Interviewer: How does a small helical protein grip a surface where greasy side chains lie among charged groups and exposed backbone, all surrounded by water? Our target is a bacterial DUF4440 domain-containing protein, paired with a 63-residue minibinder.

The target sequence: MNDDELAIRQLVETWMAATKAGDLPTVLDLMSEDVIFMTPGAEPFGKAAFAAASESMRNARIDGRSDIREIQILGDWAYLRNHIEMSATLDGGKVMRRSGYTLTILRKEPDGRWRLARDANLLTDQK

The starting binder: SPFDKMSPGDKETVRRLRRKLRKLQRELAKAEREGASEERIAEVRGGIAFTKSLIEFFEKASQ

This is the structural model for those sequences.
């Protein structure tokens, strides 16, 4: 495994762990300033919207599992195809589950770190 | 209603999201009135859409 692939795999692990811990500053540091998130049927949103929504959701506990299916590194750019299973435990105790694929574009920034640049989230609700 | 079936903590979360939604809608109106950049307007619109999707998530969870 080359150093860039290892760094991207570690980025995904850090993202999952920080999300579980409610560590928003760590999650935000893993994305570029101009990151774009896309979900079906809605307008894309950026880093500021992600941060604001995450703060509003602080009472929900998010947990997830990642199964990376593909990483391709093209110089300072990479793409990641990832199968995600996630759950959100709401304040009332109800558990909402989602699963499916994400396609993520990453860039190695001038400081030598990989960061999320674009993310297409295709997860759907599980019953 | 879905809201009425929520726990107190989930109701608080949805109220918080609704307040953010109203704030973002006011920001959009202000940005359009003041001729803000297309980039800024798109950013605010994205925030509105994402906030709406989270409110819907909680509403579905209460059903």
């Amino acid at each position: 495994m080359n150093d860039d692939e290892l760094a991207i795999r570690q980025l995904v692990e850090t993202w999952m762990a920080a999300t579980k811990a409610g560590d928003l500053p760590t999650v935000l540091d893993l994305m570029s300033e101009d990151v774009i998130f896309m979900t079906p049927g809605a307008e894309p949103f950026g880093k500021a919207a992600f941060a604001a929504a995450s703060e509003s959701m602080r009472n929900a506990r998010i947990d997830g599992r990642s199964d990376i299916r593909e990483i391709q590194i093209l110089g300072d750019w990479a793409y990641l195809r990832n199968h995600i299973e996630m759950s959100a435990t709401l304040d009332g105790g109800k558990v909402m589950r989602r699963s499916g694929y994400t396609l993520t574009i990453l860039r190695k920034e001038p400081d030598g770190r990989w960061r999320l640049a674009r993310d297409a989230n295709l997860l759907t609700d599980q019953k | 209603s879905p809201f009425d079936k929520m726990s107190p903590g989930d109701k608080e979360t949805v109220r918080r999201l609704r307040r953010k939604l109203r704030k973002l809608q006011r920001e959009l109106a202000k940005a359009e009135r003041e001729g803000a950049s297309e980039e800024r307007i798109a950013e605010v619109r994205g925030g509105i859409a994402f906030t709406k999707s989270l409110i819907e998530f909680f509403e579905k969870a209460s059903q």

Designer: It has to cover the greasy parts without stranding polar groups. Nothing here is measured; structures and binding effects alike are computed. Each mutant is compared with the parent, the best design so far.

Interviewer: Before I order L17F, does it hurt binding?

Designer: Yes, predicted binding suffers. An aromatic ring replaces leucine in the binder's first helix, but neither version docks reliably, so contacts can't explain why.

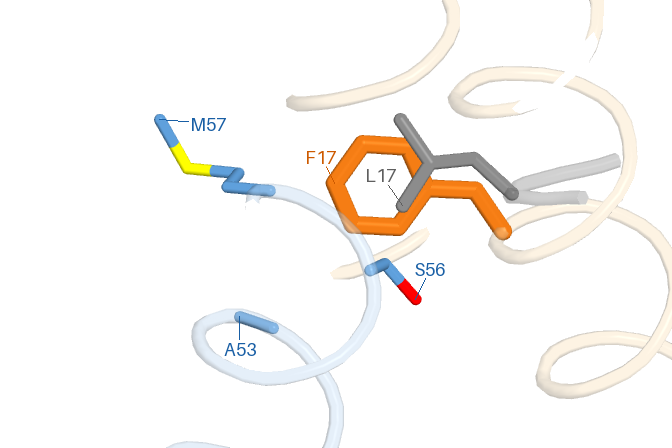
L17F near target Ala53, Ser56 and Met57, with the old side chain gray, the new orange and target residues blue. Dashes in these pictures mark polar contacts in a single prediction; some don't hold up in repeat predictions, and the text doesn't count them.

Interviewer: My budget only covers improvements. Does K20Q/G46N/F50V qualify?

Designer: It doesn't; predicted binding drops. The first helix loses a charge, while the second gains an amide and loses a ring. Without a dependable pose, the cause stays open.

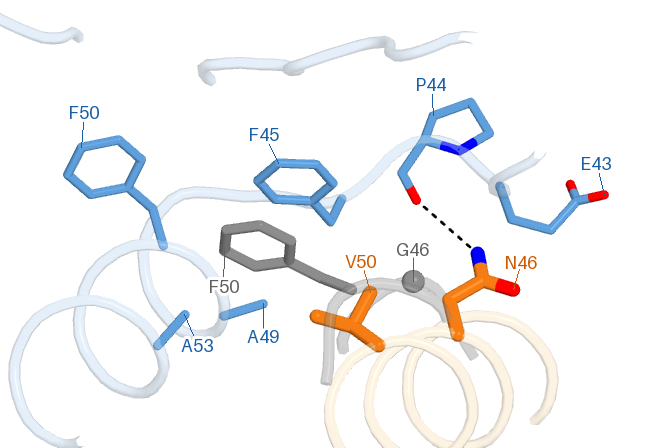
F50V and G46N near target Glu43, Pro44, Phe45 and Ala49.

Interviewer: How would A61I change engagement with the target?

Designer: It weakens modelled engagement. It adds branched bulk near the second helix's end, but the binder's placement remains uncertain.

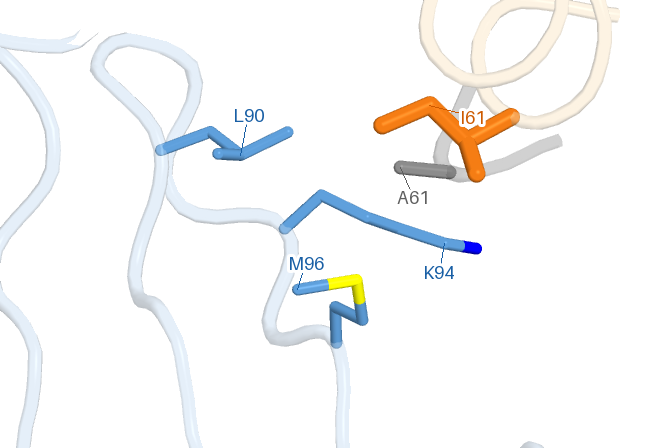
A61I near target Leu90, Lys94 and Met96.

Interviewer: Is binding impaired by R16T/L17Y/G47S?

Designer: Yes, it's predicted to be. The first helix loses a charge and gains a ring, and the second gains a hydroxyl, with no trustworthy contacts to interpret.

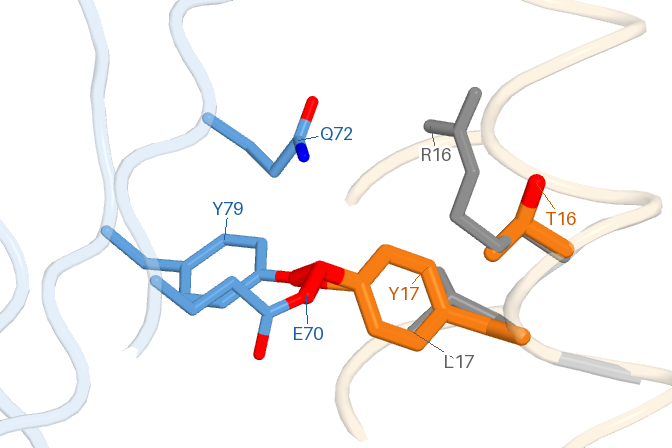
L17Y and R16T near target Glu70, Gln72 and Tyr79, with the old binder overlaid on the new pose.

Interviewer: Would S7P/L54M/F58M hurt?

Designer: Yes, computed binding suffers. Proline restricts a binder loop and flexible methionines enter the second helix, but where they meet the target is unresolved.

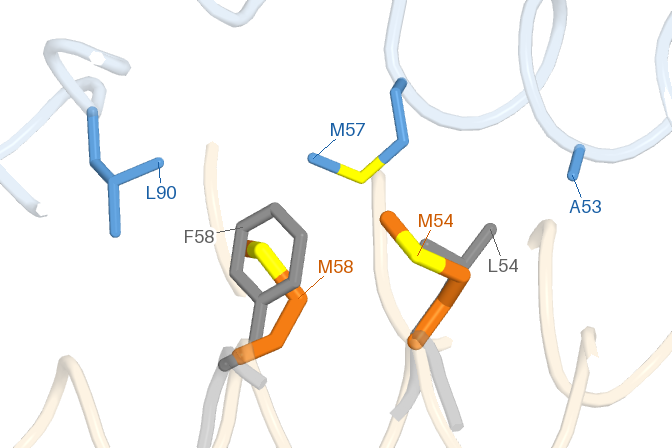
F58M and L54M near target Ala53, Met57 and Leu90.

Interviewer: Does T13V earn a place in the budget?

Designer: No, expected binding falls. A methyl replaces a first-helix hydroxyl, again without a settled pose. The starting design remains the parent.

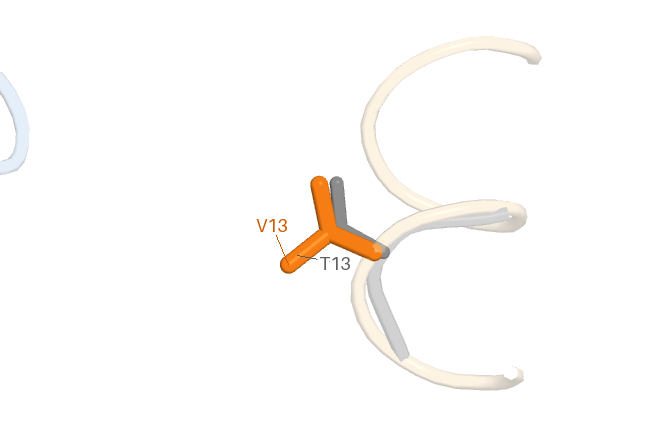
T13V, with the old binder overlaid on the new pose and no target residue near enough to draw.

Interviewer: What does S62Y do to engagement?

Designer: It greatly strengthens predicted engagement, so this mutant becomes the parent. The binder now takes a defined position, with its Tyr62, at the second helix's end, against target Lys94. The ring plausibly offers lysine's hydrocarbon stem a broad surface that serine lacks.

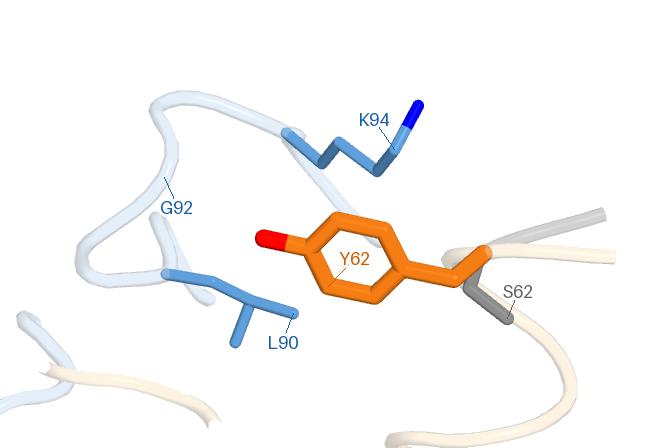
S62Y near target Leu90, Gly92 and Lys94.

Interviewer: Does L17A/A49L/A61S impair binding?

Designer: Yes, severely, by prediction. In the parent, binder Leu17 rests on target Ser56, binder Ala49 grazes target Ala42 and Glu43, and binder Ala61 meets target Met96. The mutant has no reliable pose. Lost packing, crowding or misplaced polarity could each contribute.

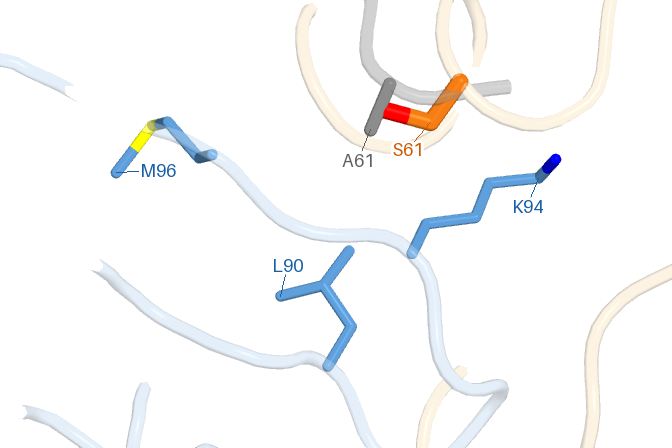
A61S near target Leu90, Lys94 and Met96.

Interviewer: Before ordering G46M/G47I/F50D, should I expect harm?

Designer: Yes, predicted binding suffers badly. Binder Phe50 lies on target Phe45, Ala49 and Ala53, with both glycines skimming the surface nearby. Afterwards, docking becomes uncertain. Burying a charge on that greasy patch is probably costly, though enlarging the glycines could also push the helix away.

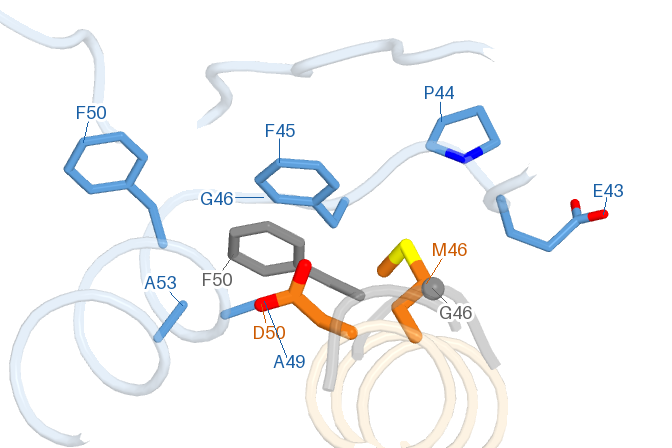
F50D and G46M near target Glu43, Phe45, Ala49 and Ala53.

Interviewer: Does T13V qualify on this parent?

Designer: It doesn't; computed binding falls sharply. Binder Thr13 brushes target Ser56, Met57 and Asn59. Valine loses the touch on Met57, although binder Lys60 gains packing on target Met96. These small shifts hardly explain the drop, but since the two side chains are similar in size, the hydroxyl may matter.

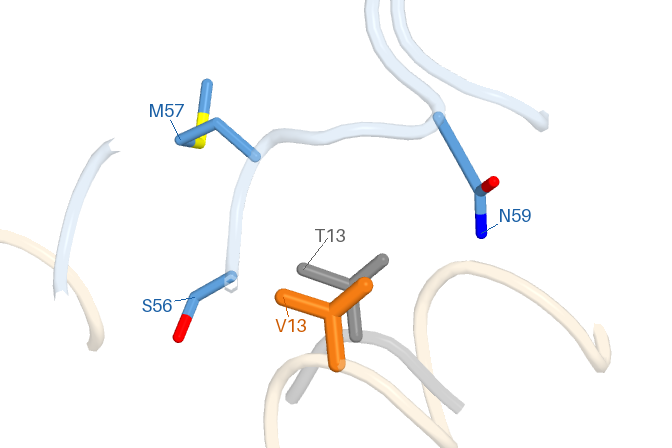
T13V near target Ser56, Met57 and Asn59.

Interviewer: How would T13D change engagement?

Designer: It strengthens modelled engagement and is carried forward. Where threonine only brushes the target, aspartate packs against Met57 and Asn59, hydrogen-bonding to the backbone of Arg58 and Asn59 and to the Asn59 side chain. A carboxylate likely suits this loop's hydrogen-bond donors. The binder's Gly9 backbone also bonds to target Asn59, while its Ser7 and Ala61 reach target Asp91 and Lys94, respectively.

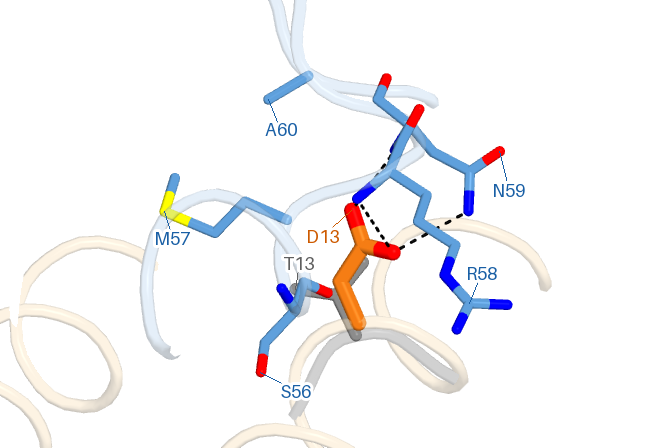
T13D near target Met57, Arg58 and Asn59.

Interviewer: Is binding impaired by D13I?

Designer: Yes, the predicted loss is large. Isoleucine still meets target Met57 but cannot make aspartate's hydrogen bonds. Binder Gly9 also loses target Asn59, and binder Ala61 loses target Lys94. Together with valine, this suggests the position needs polarity.

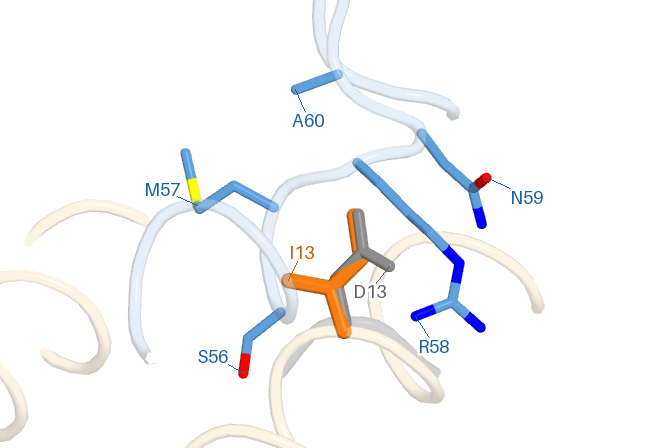
D13I near target Met57, Arg58 and Asn59.

Interviewer: If I order F50L, does binding suffer?

Designer: No, it's actually predicted to help, and we keep it. Binder Leu50 covers the same target Phe45, Ala49 and Ala53 as phenylalanine. A smaller hydrophobe may fit more comfortably, though the unchanged partners don't establish that.

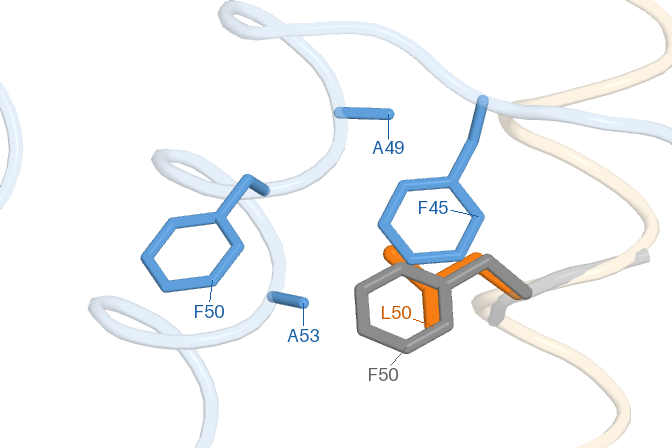
F50L near target Phe45, Ala49 and Ala53.

Interviewer: Is A61F worth the budget?

Designer: No, expected binding goes down. Alanine sits against target Lys94 and Met96, and phenylalanine additionally reaches Leu90 and Val95. However, binder Phe57 loses target Ala88, and binder Lys60 loses target Met96. The ring may prop the helix away, gaining contacts at its neighbours' expense.

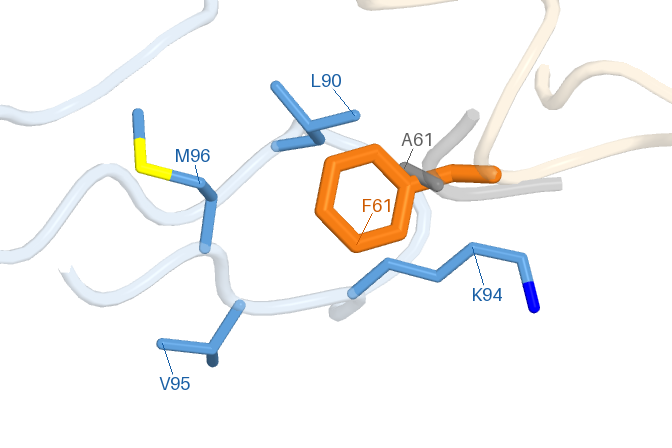
A61F near target Leu90, Lys94, Val95 and Met96.

Interviewer: How does D13T/A49S/F58Y affect engagement?

Designer: It strengthens predicted engagement, making this the parent. Binder Ser49 keeps alanine's packing on target Glu43 and adds a hydrogen bond to its backbone. Binder Tyr58, like phenylalanine, lies against target Met57 and Leu90, and binder Phe57 gains contact with that methionine. Meanwhile, binder Thr13 gives up aspartate's hydrogen bonds, Gly9 loses its bond to target Asn59, and binder Ser7 and Arg16 lose some packing. The mutations come together, so none gets individual credit.

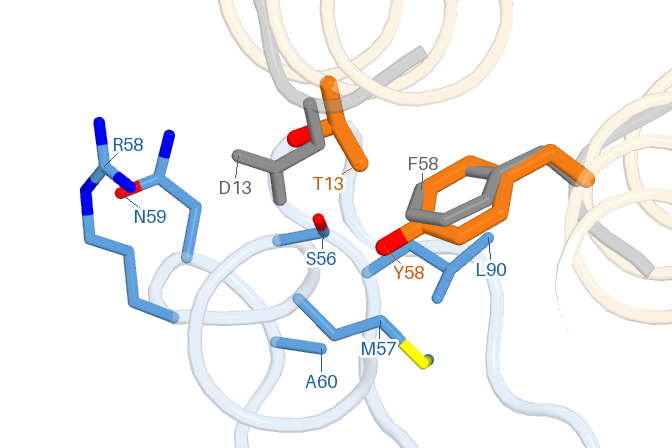
D13T and F58Y near target Ser56, Met57, Asn59 and Leu90.

Interviewer: Does T13I/S49A/L54A impair binding?

Designer: Yes, modelled binding is heavily impaired. Binder Ile13 now presses on target Asn59, but binder Ala49 lacks the bond to target Glu43, and binder Ala54 keeps target Met57 while losing Ala53. Binder Ser7 and Arg16 lose hydrogen bonds to the target backbone, and binder Asp10 leaves target Leu90. Both polar and greasy losses may contribute.

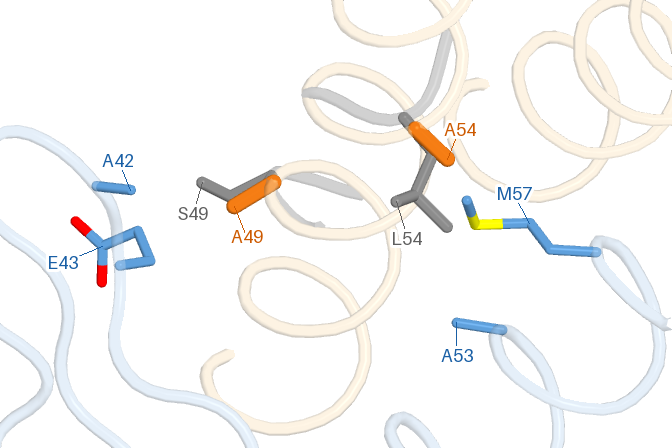
S49A and L54A near target Ala42, Glu43, Ala53 and Met57.

Interviewer: Would ordering L17F on this parent hurt binding?

Designer: No, it's predicted to be essentially neutral, so the parent stays. Phenylalanine keeps leucine's contact with target Ser56 and adds target Met57, but binder Phe57 loses that same methionine. The changes may cancel.

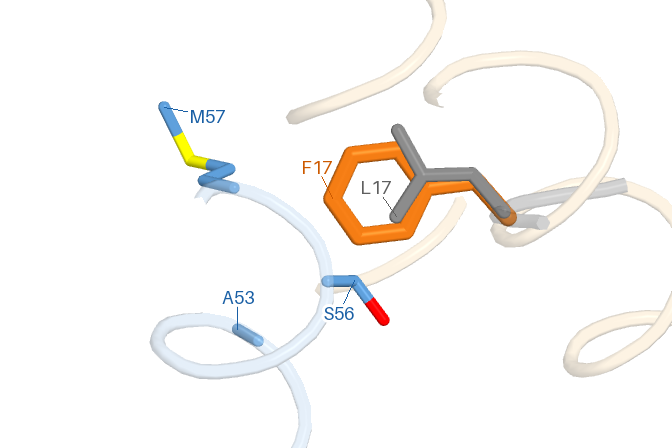
L17F near target Ala53, Ser56 and Met57.

Interviewer: Which design comes out best?

Designer: The one carrying A49S/F50L/F58Y/S62Y, with a confidently modelled interface and far better predicted binding than the start.

Its sequence: SPFDKMSPGDKETVRRLRRKLRKLQRELAKAEREGASEERIAEVRGGISLTKSLIEFYEKAYQ

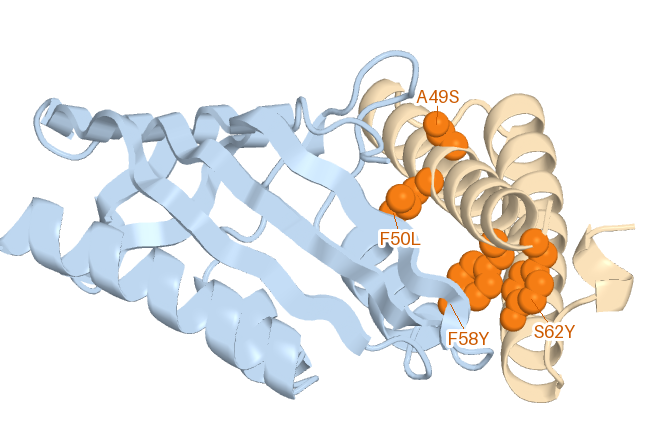
The whole final complex, target pale blue and binder pale orange, with side chains that differ from the start as orange spheres.

Interviewer: So what does this target want from a binder?

Designer: The predictions favor a second helix with a closely fitted hydrophobic face. Binder Tyr62 against target Lys94 has the clearest support, and leucine beats phenylalanine at binder position 50, over target Phe45, Ala49 and Ala53. Binder Leu54, Phe57 and Tyr58 gather around target Met57, while a small binder Ala61 sits against target Lys94 and Met96.

Around that face, they favor polar partners. Binder Ser49 bonds to the target's Glu43 backbone, binder Lys60 pairs with target Asp125, and binder Ser7 and Asp10 hold the target loop at Asp91 and Gly92, though none is tested alone. Binder position 13 prefers aspartate or threonine, with aspartate ahead in the direct comparison.

They disfavor valine or isoleucine at binder position 13 and bulk at 61. Less certainly, because the mutations come in groups, they also warn against a charge at 50, large replacements for the glycines at 46 and 47, and trimming Leu54.